Biochemist: The target is MutT from Bacillus, possibly just one domain of it, and the binder is an 88-residue minibinder.

Target: MYPRAKAFGIVIRDNFLLVQEYSTADETYYRPLGGSIELGEKSAETVIREFKEELHTEVEIIDYLGCLENIFHADDEIAHEIIQLYTIRLLNTSLHTTEIFPIYDEQTSSYAKWIPITAFIQKEKVLYPDGIIKYIQKKKDEIL

Starting binder: MTALEFFRLRLAESRRKLAPVQGSSEPELKRLARKLDFLNRFLDFSIGLAERPGLSDNTLKFIENAASRVVKKMREVEAAIAARVAAQ

How does it sit?

Structural biologist: Every structure and outcome here is a model's prediction, and none is an experimental measurement. The binder's second and third helices and their connecting loop cover a mostly loop-like stretch of the target, S94 to Y111, so any residue numbered above 88 is the target's.

On helix 2, F38 lies against Y104 to E106, F42 against P102 to Y104, F45 against S109 and S110, and L49 against I100, P102 and Y111. The binder's S56 and T59 hydrogen-bond to E99, and N58 to S94, T97 and T98. On helix 3, F62 nestles among L95, T98, F101, P102 and the target's L55, while R69 hydrogen-bonds to the target's H56.

Biochemist: What does F38K do on helix 2?

Structural biologist: It is expected to be a stronger binder, and becomes the incumbent. Lysine keeps contact with Y104 and adds a salt bridge to E106 and a hydrogen bond to its backbone. A positive charge plausibly suits this acidic loop better than a phenyl ring.

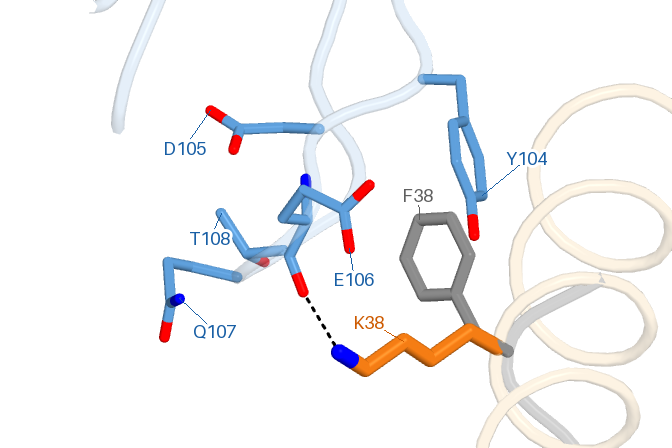
F38K beside target residues Y104 to T108, with the old side chain gray, the new one orange and the target's residues blue. These views use one predicted model apiece and draw its polar contacts as dashes; a bond that most other predictions lack is treated as absent in the text.

Biochemist: And T59H, on helix 3?

Structural biologist: That is predicted to be severely damaging. Threonine hydrogen-bonds to both the side chain and backbone of E99 and touches I100. With histidine, the model cannot place the binder reliably. I infer that the ring is too bulky for such a close polar fit.

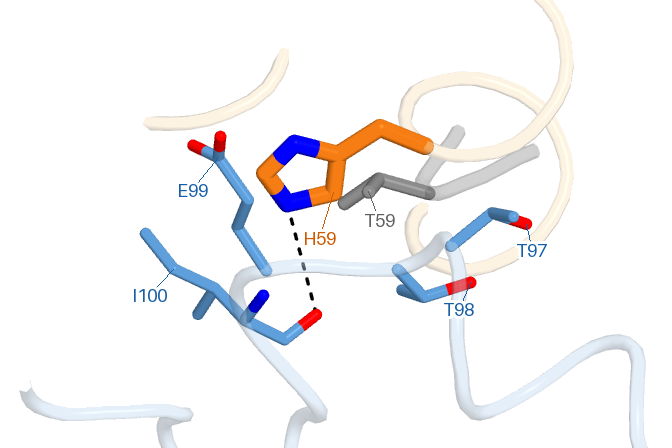
T59H with target residues T97 to I100.

Biochemist: How about S56I in the binder's loop?

Structural biologist: It is predicted to be tolerated, without a gain, so the binder keeps its serine. Isoleucine gives up the side-chain hydrogen bond to E99 but retains the backbone one and rests against T97 and E99. The hydroxyl appears dispensable, or the new packing compensates.

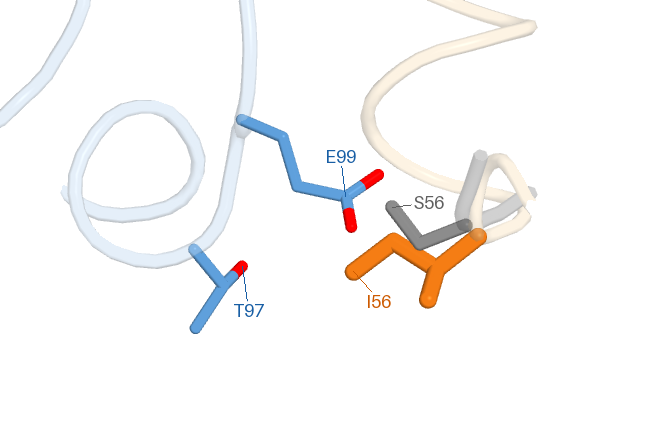
S56I with target residues T97 and E99.

Biochemist: What happens with F42Q on helix 2?

Structural biologist: It comes out level in the prediction, and the incumbent stays. Glutamine still touches Y104 but leaves P102 and I103. Around Y104, the binder's S46 gains a hydrogen bond and V70 a contact, while K38 loses its contact. The aromatic ring seems replaceable.

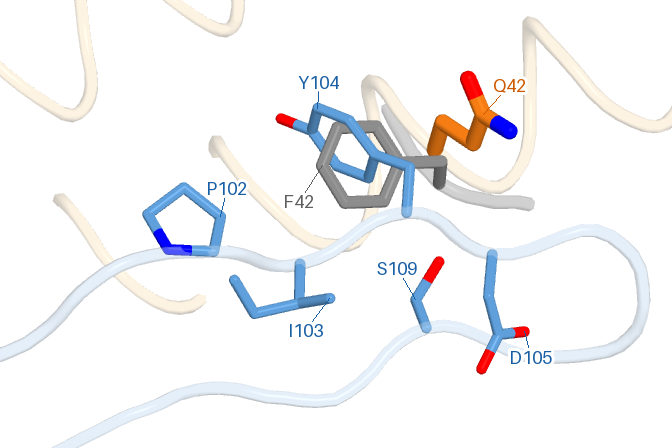
F42Q with target residues P102 to D105 and S109.

Biochemist: And L49M, further along that helix?

Structural biologist: It underperforms in silico. Methionine meets the same I100, P102 and Y111, so its own contacts don't explain the result. Elsewhere, the K38 salt bridge, R52's contact with I100 and a hydrogen bond from the binder's S56 to E99 disappear. Branched leucine may seat the helix better.

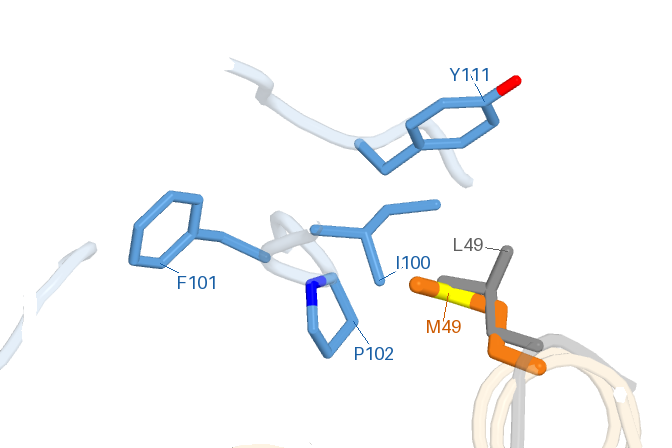
L49M with target residues I100 to P102 and Y111.

Biochemist: What about F45M+F62I, one substitution on each helix?

Structural biologist: This mutant is expected to be a much weaker binder. Methionine keeps Y111 but loses S109 and S110, and isoleucine retains only P102 from the pocket F62 filled. The binder shifts, with F42 moving from P102 toward S109 to Y111, and the K38 salt bridge breaks. The rings probably help fix the pose, though their shares can't be separated here.

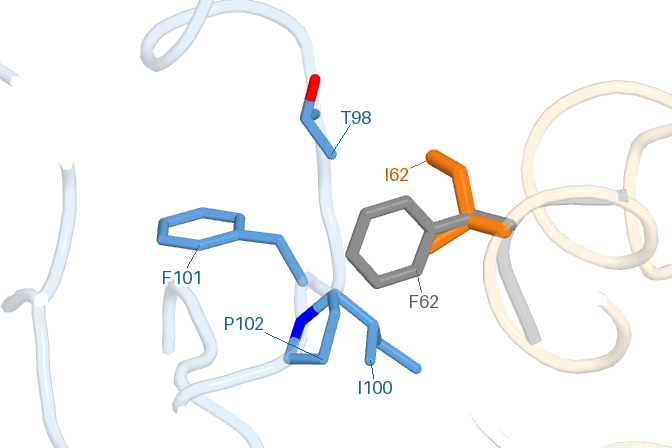
F62I with target residues T98 and I100 to P102, the old binder overlaid on the new pose.

Biochemist: Now the binder's own L55, in its loop. How does L55K fare?

Structural biologist: It comes out behind in the prediction. Leucine only grazes E99 and I100. Lysine leans on I100 but forms no salt bridge with E99, while R52 loses I100 and K38 loses its bridge to E106. The added charge seems to buy nothing.

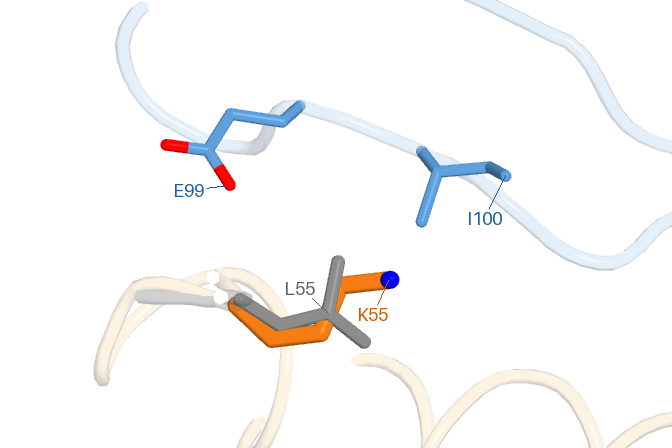
The binder's L55K with target residues E99 and I100.

Biochemist: And F42L+A66I?

Structural biologist: The pair underperforms badly in silico. Leucine keeps only Y104 of the phenylalanine's partners. On helix 3, where alanine just brushed P102, isoleucine contacts P102 and the target's H56, and R69 loses its hydrogen bond to that histidine. Isoleucine may crowd it, but either substitution could be responsible.

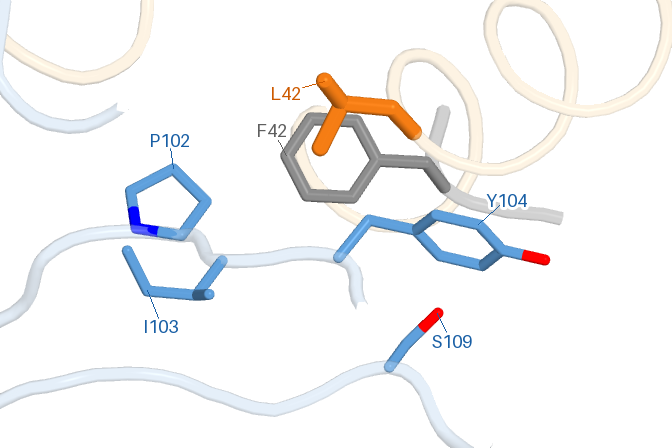
F42L with target residues P102 to Y104 and S109.

Biochemist: What does F42N do?

Structural biologist: It is predicted to be advantageous, and joins K38 in the incumbent. Asparagine leaves P102 and I103, stays against Y104 and hydrogen-bonds to S109. As with glutamine, S46 and V70 engage Y104. K38 loses Y104 and its salt bridge but bonds to the D105 backbone. The shorter amide apparently reaches a polar partner that glutamine misses.

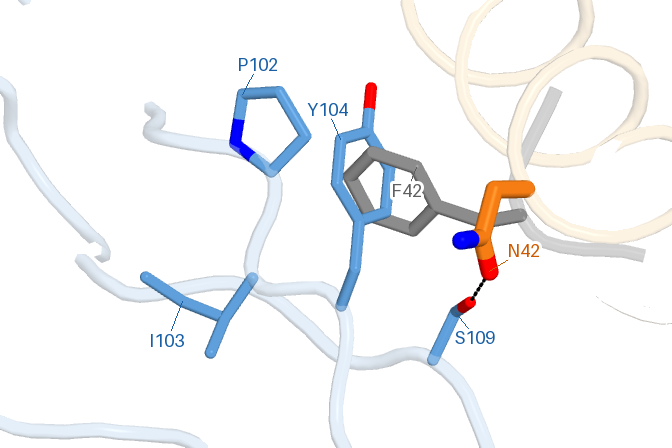
F42N with target residues P102 to Y104 and S109.

Biochemist: How does A67F on helix 3 turn out?

Structural biologist: It falls far behind in the prediction. Alanine is only in slight contact with Y104, and phenylalanine finds no lasting partner on the target, while F45 loses Y111. The contacts say little about so large a drop, though the ring might disturb how the binder's helices fit together.

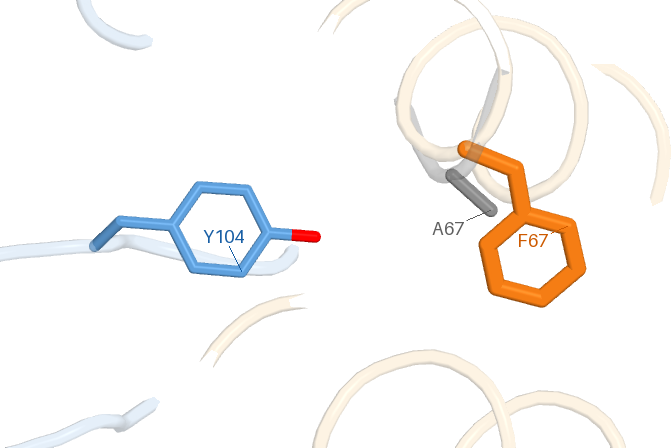
A67F with target residue Y104.

Biochemist: And F62L by itself?

Structural biologist: We should expect a far weaker binder. Leucine keeps T98, F101 and P102 but no longer reaches L95 or the target's L55. The binder's L55 and I63 pick up I100, while T59 loses its packing against E99 and I100. The pocket seems to need phenylalanine's reach, which also fits the earlier isoleucine mutant.

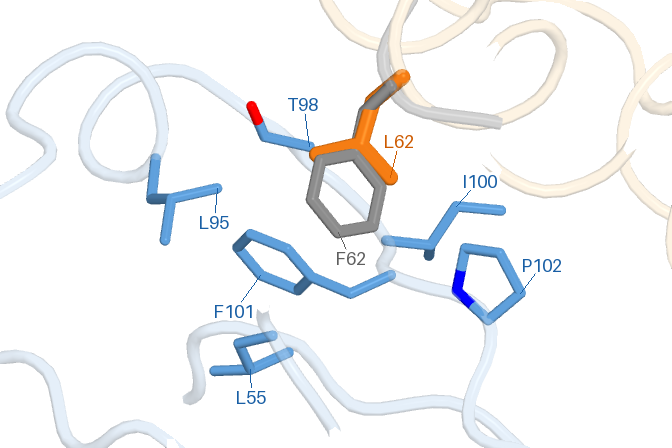
F62L with target residues L55, L95, T98 and I100 to P102.

Biochemist: What about L49Y+N58H?

Structural biologist: Together they are predicted to be highly damaging. Leucine sat against P102 and Y111, and asparagine hydrogen-bonded to T97, T98 and the S94 backbone. The mutant has no dependable docked arrangement, so there are no new contacts to read. Either larger side chain could spoil the fit.

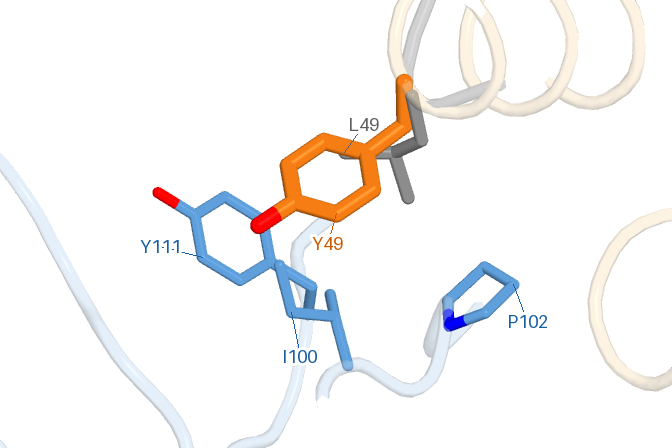
L49Y with target residues I100, P102 and Y111.

Biochemist: And K38A+A66Y?

Structural biologist: This mutant outperforms the incumbent in silico, and both substitutions carry forward. Alanine still touches E106 but gives up lysine's hydrogen bonds to the D105 and T108 backbone. R41 and N42 now bond to the backbone of E106 and D105, respectively, and L39 meets Y104, although the N42–S109 and S46–Y104 bonds go. Tyrosine spreads across P102, I103 and Y104, a surface alanine hardly reached. It may supply aromatic packing while alanine makes room for its neighbors, but neither can be credited alone.

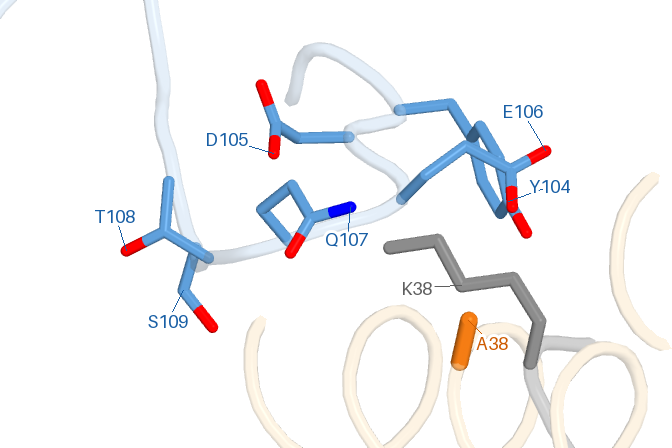
K38A with target residues Y104 to S109.

Biochemist: How does F45I do on helix 2?

Structural biologist: The prediction puts it behind. Phenylalanine spans S109, S110 and Y111, whereas isoleucine reaches only S109. S46 also loses P102, and the binder's L55 and T59 lose I100. A broad, flat ring probably covers this strip better.

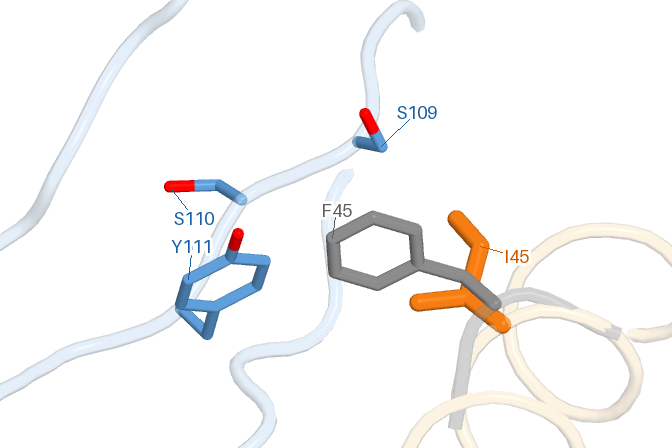
F45I with target residues S109 to Y111.

Biochemist: And N42L?

Structural biologist: It is expected to be a considerably weaker binder. Leucine is similar in size and still touches Y104, but cannot make the amide's hydrogen bond to the D105 backbone. A38 and R41 lose their links to E106, and L39 loses Y104. Asparagine's polarity seems to help hold this end of the helix against the loop.

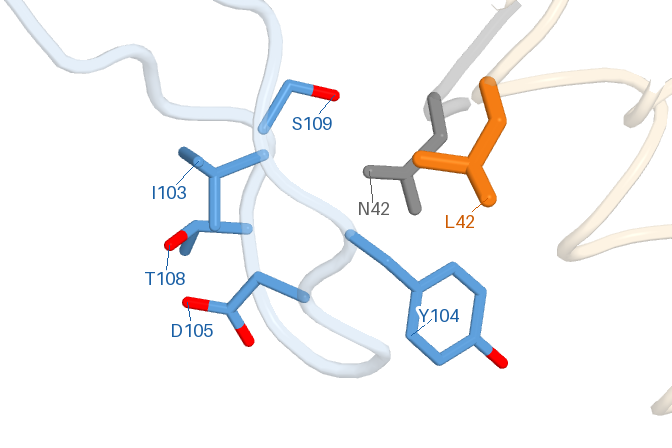
N42L with target residues I103 to D105, T108 and S109.

Biochemist: What does A38W do?

Structural biologist: It underperforms by a wide margin in silico. Tryptophan extends alanine's E106 contact to Y104 and D105, and hydrogen-bonds to the D105 backbone. However, R41 loses its bond to the E106 backbone, N42 loses its bond to D105, and S46 leaves P102. The bulky ring probably displaces more useful interactions, consistent with lysine beating phenylalanine here.

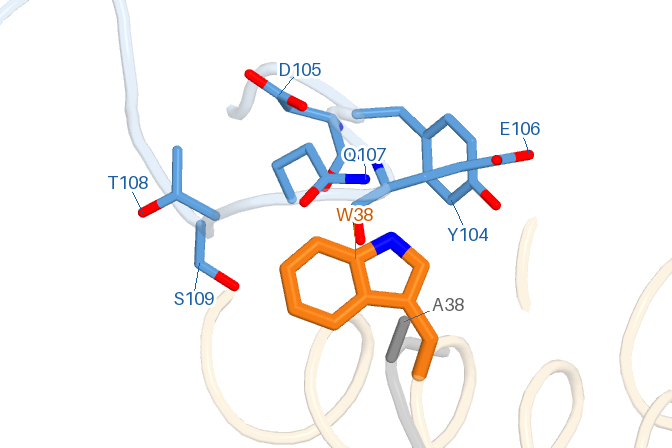
A38W with target residues Y104 to S109.

Biochemist: And F45L+Y66E?

Structural biologist: That is predicted to be very damaging. Leucine abandons S109 to Y111 and touches Y104 instead. Glutamate keeps P102 and hydrogen-bonds to the target's H56, but leaves I103 and Y104. N42 switches from D105 back to S109. Losing either aromatic surface could explain the outcome.

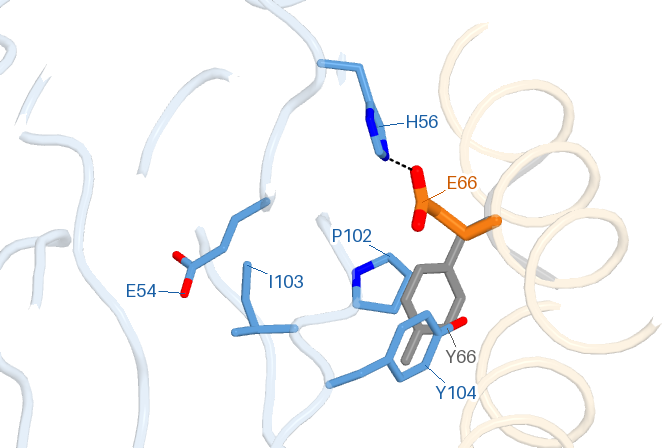
Y66E with target residues E54, H56 and P102 to Y104.

Biochemist: So which design is best overall?

Structural biologist: The one carrying F38A+F42N+A66Y relative to the start. It comes out far ahead of the starting design in the prediction, with a confidently modelled interface.

Final binder: MTALEFFRLRLAESRRKLAPVQGSSEPELKRLARKLDALNRNLDFSIGLAERPGLSDNTLKFIENYASRVVKKMREVEAAIAARVAAQ

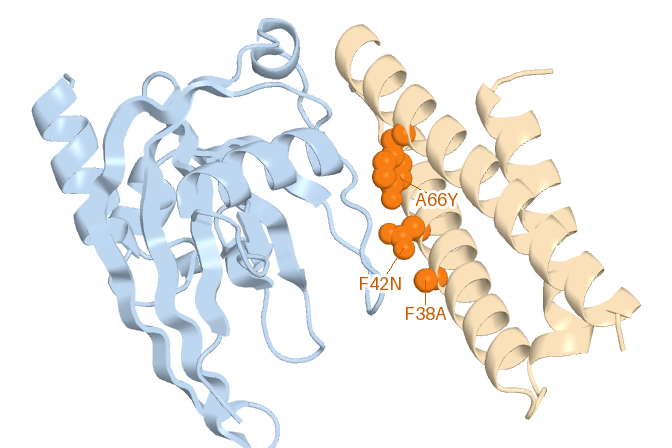
The whole final complex, with the target pale blue, the binder pale orange and the side chains that differ from the start as orange spheres.

Biochemist: What does this target want from a binder?

Structural biologist: The predictions favor a hydrophobic center with close polar contacts at either end. In the center, they favor phenylalanine at binder position 62 for the pocket reaching L95, phenylalanine at 45 across S109 to Y111, and leucine at 49 against I100, P102 and Y111. Tyrosine at 66 covers P102 to Y104, although its benefit is only seen together with alanine at 38.

At one end, they favor threonine at 59 for hydrogen bonding to E99. N58 also bonds to the target there, but is never changed alone, and binder position 56 accepts serine or isoleucine. At the other end, they favor asparagine at 42 and a non-aromatic residue at 38, with N42 and R41 bonding to the backbone of the acidic loop.

They disfavor aliphatic replacements for F45 and F62, rings at 38, 59 and 67, leucine at 42, methionine at 49 and lysine at binder position 55. Extra contacts from one side chain can be a poor trade when its neighbors lose theirs.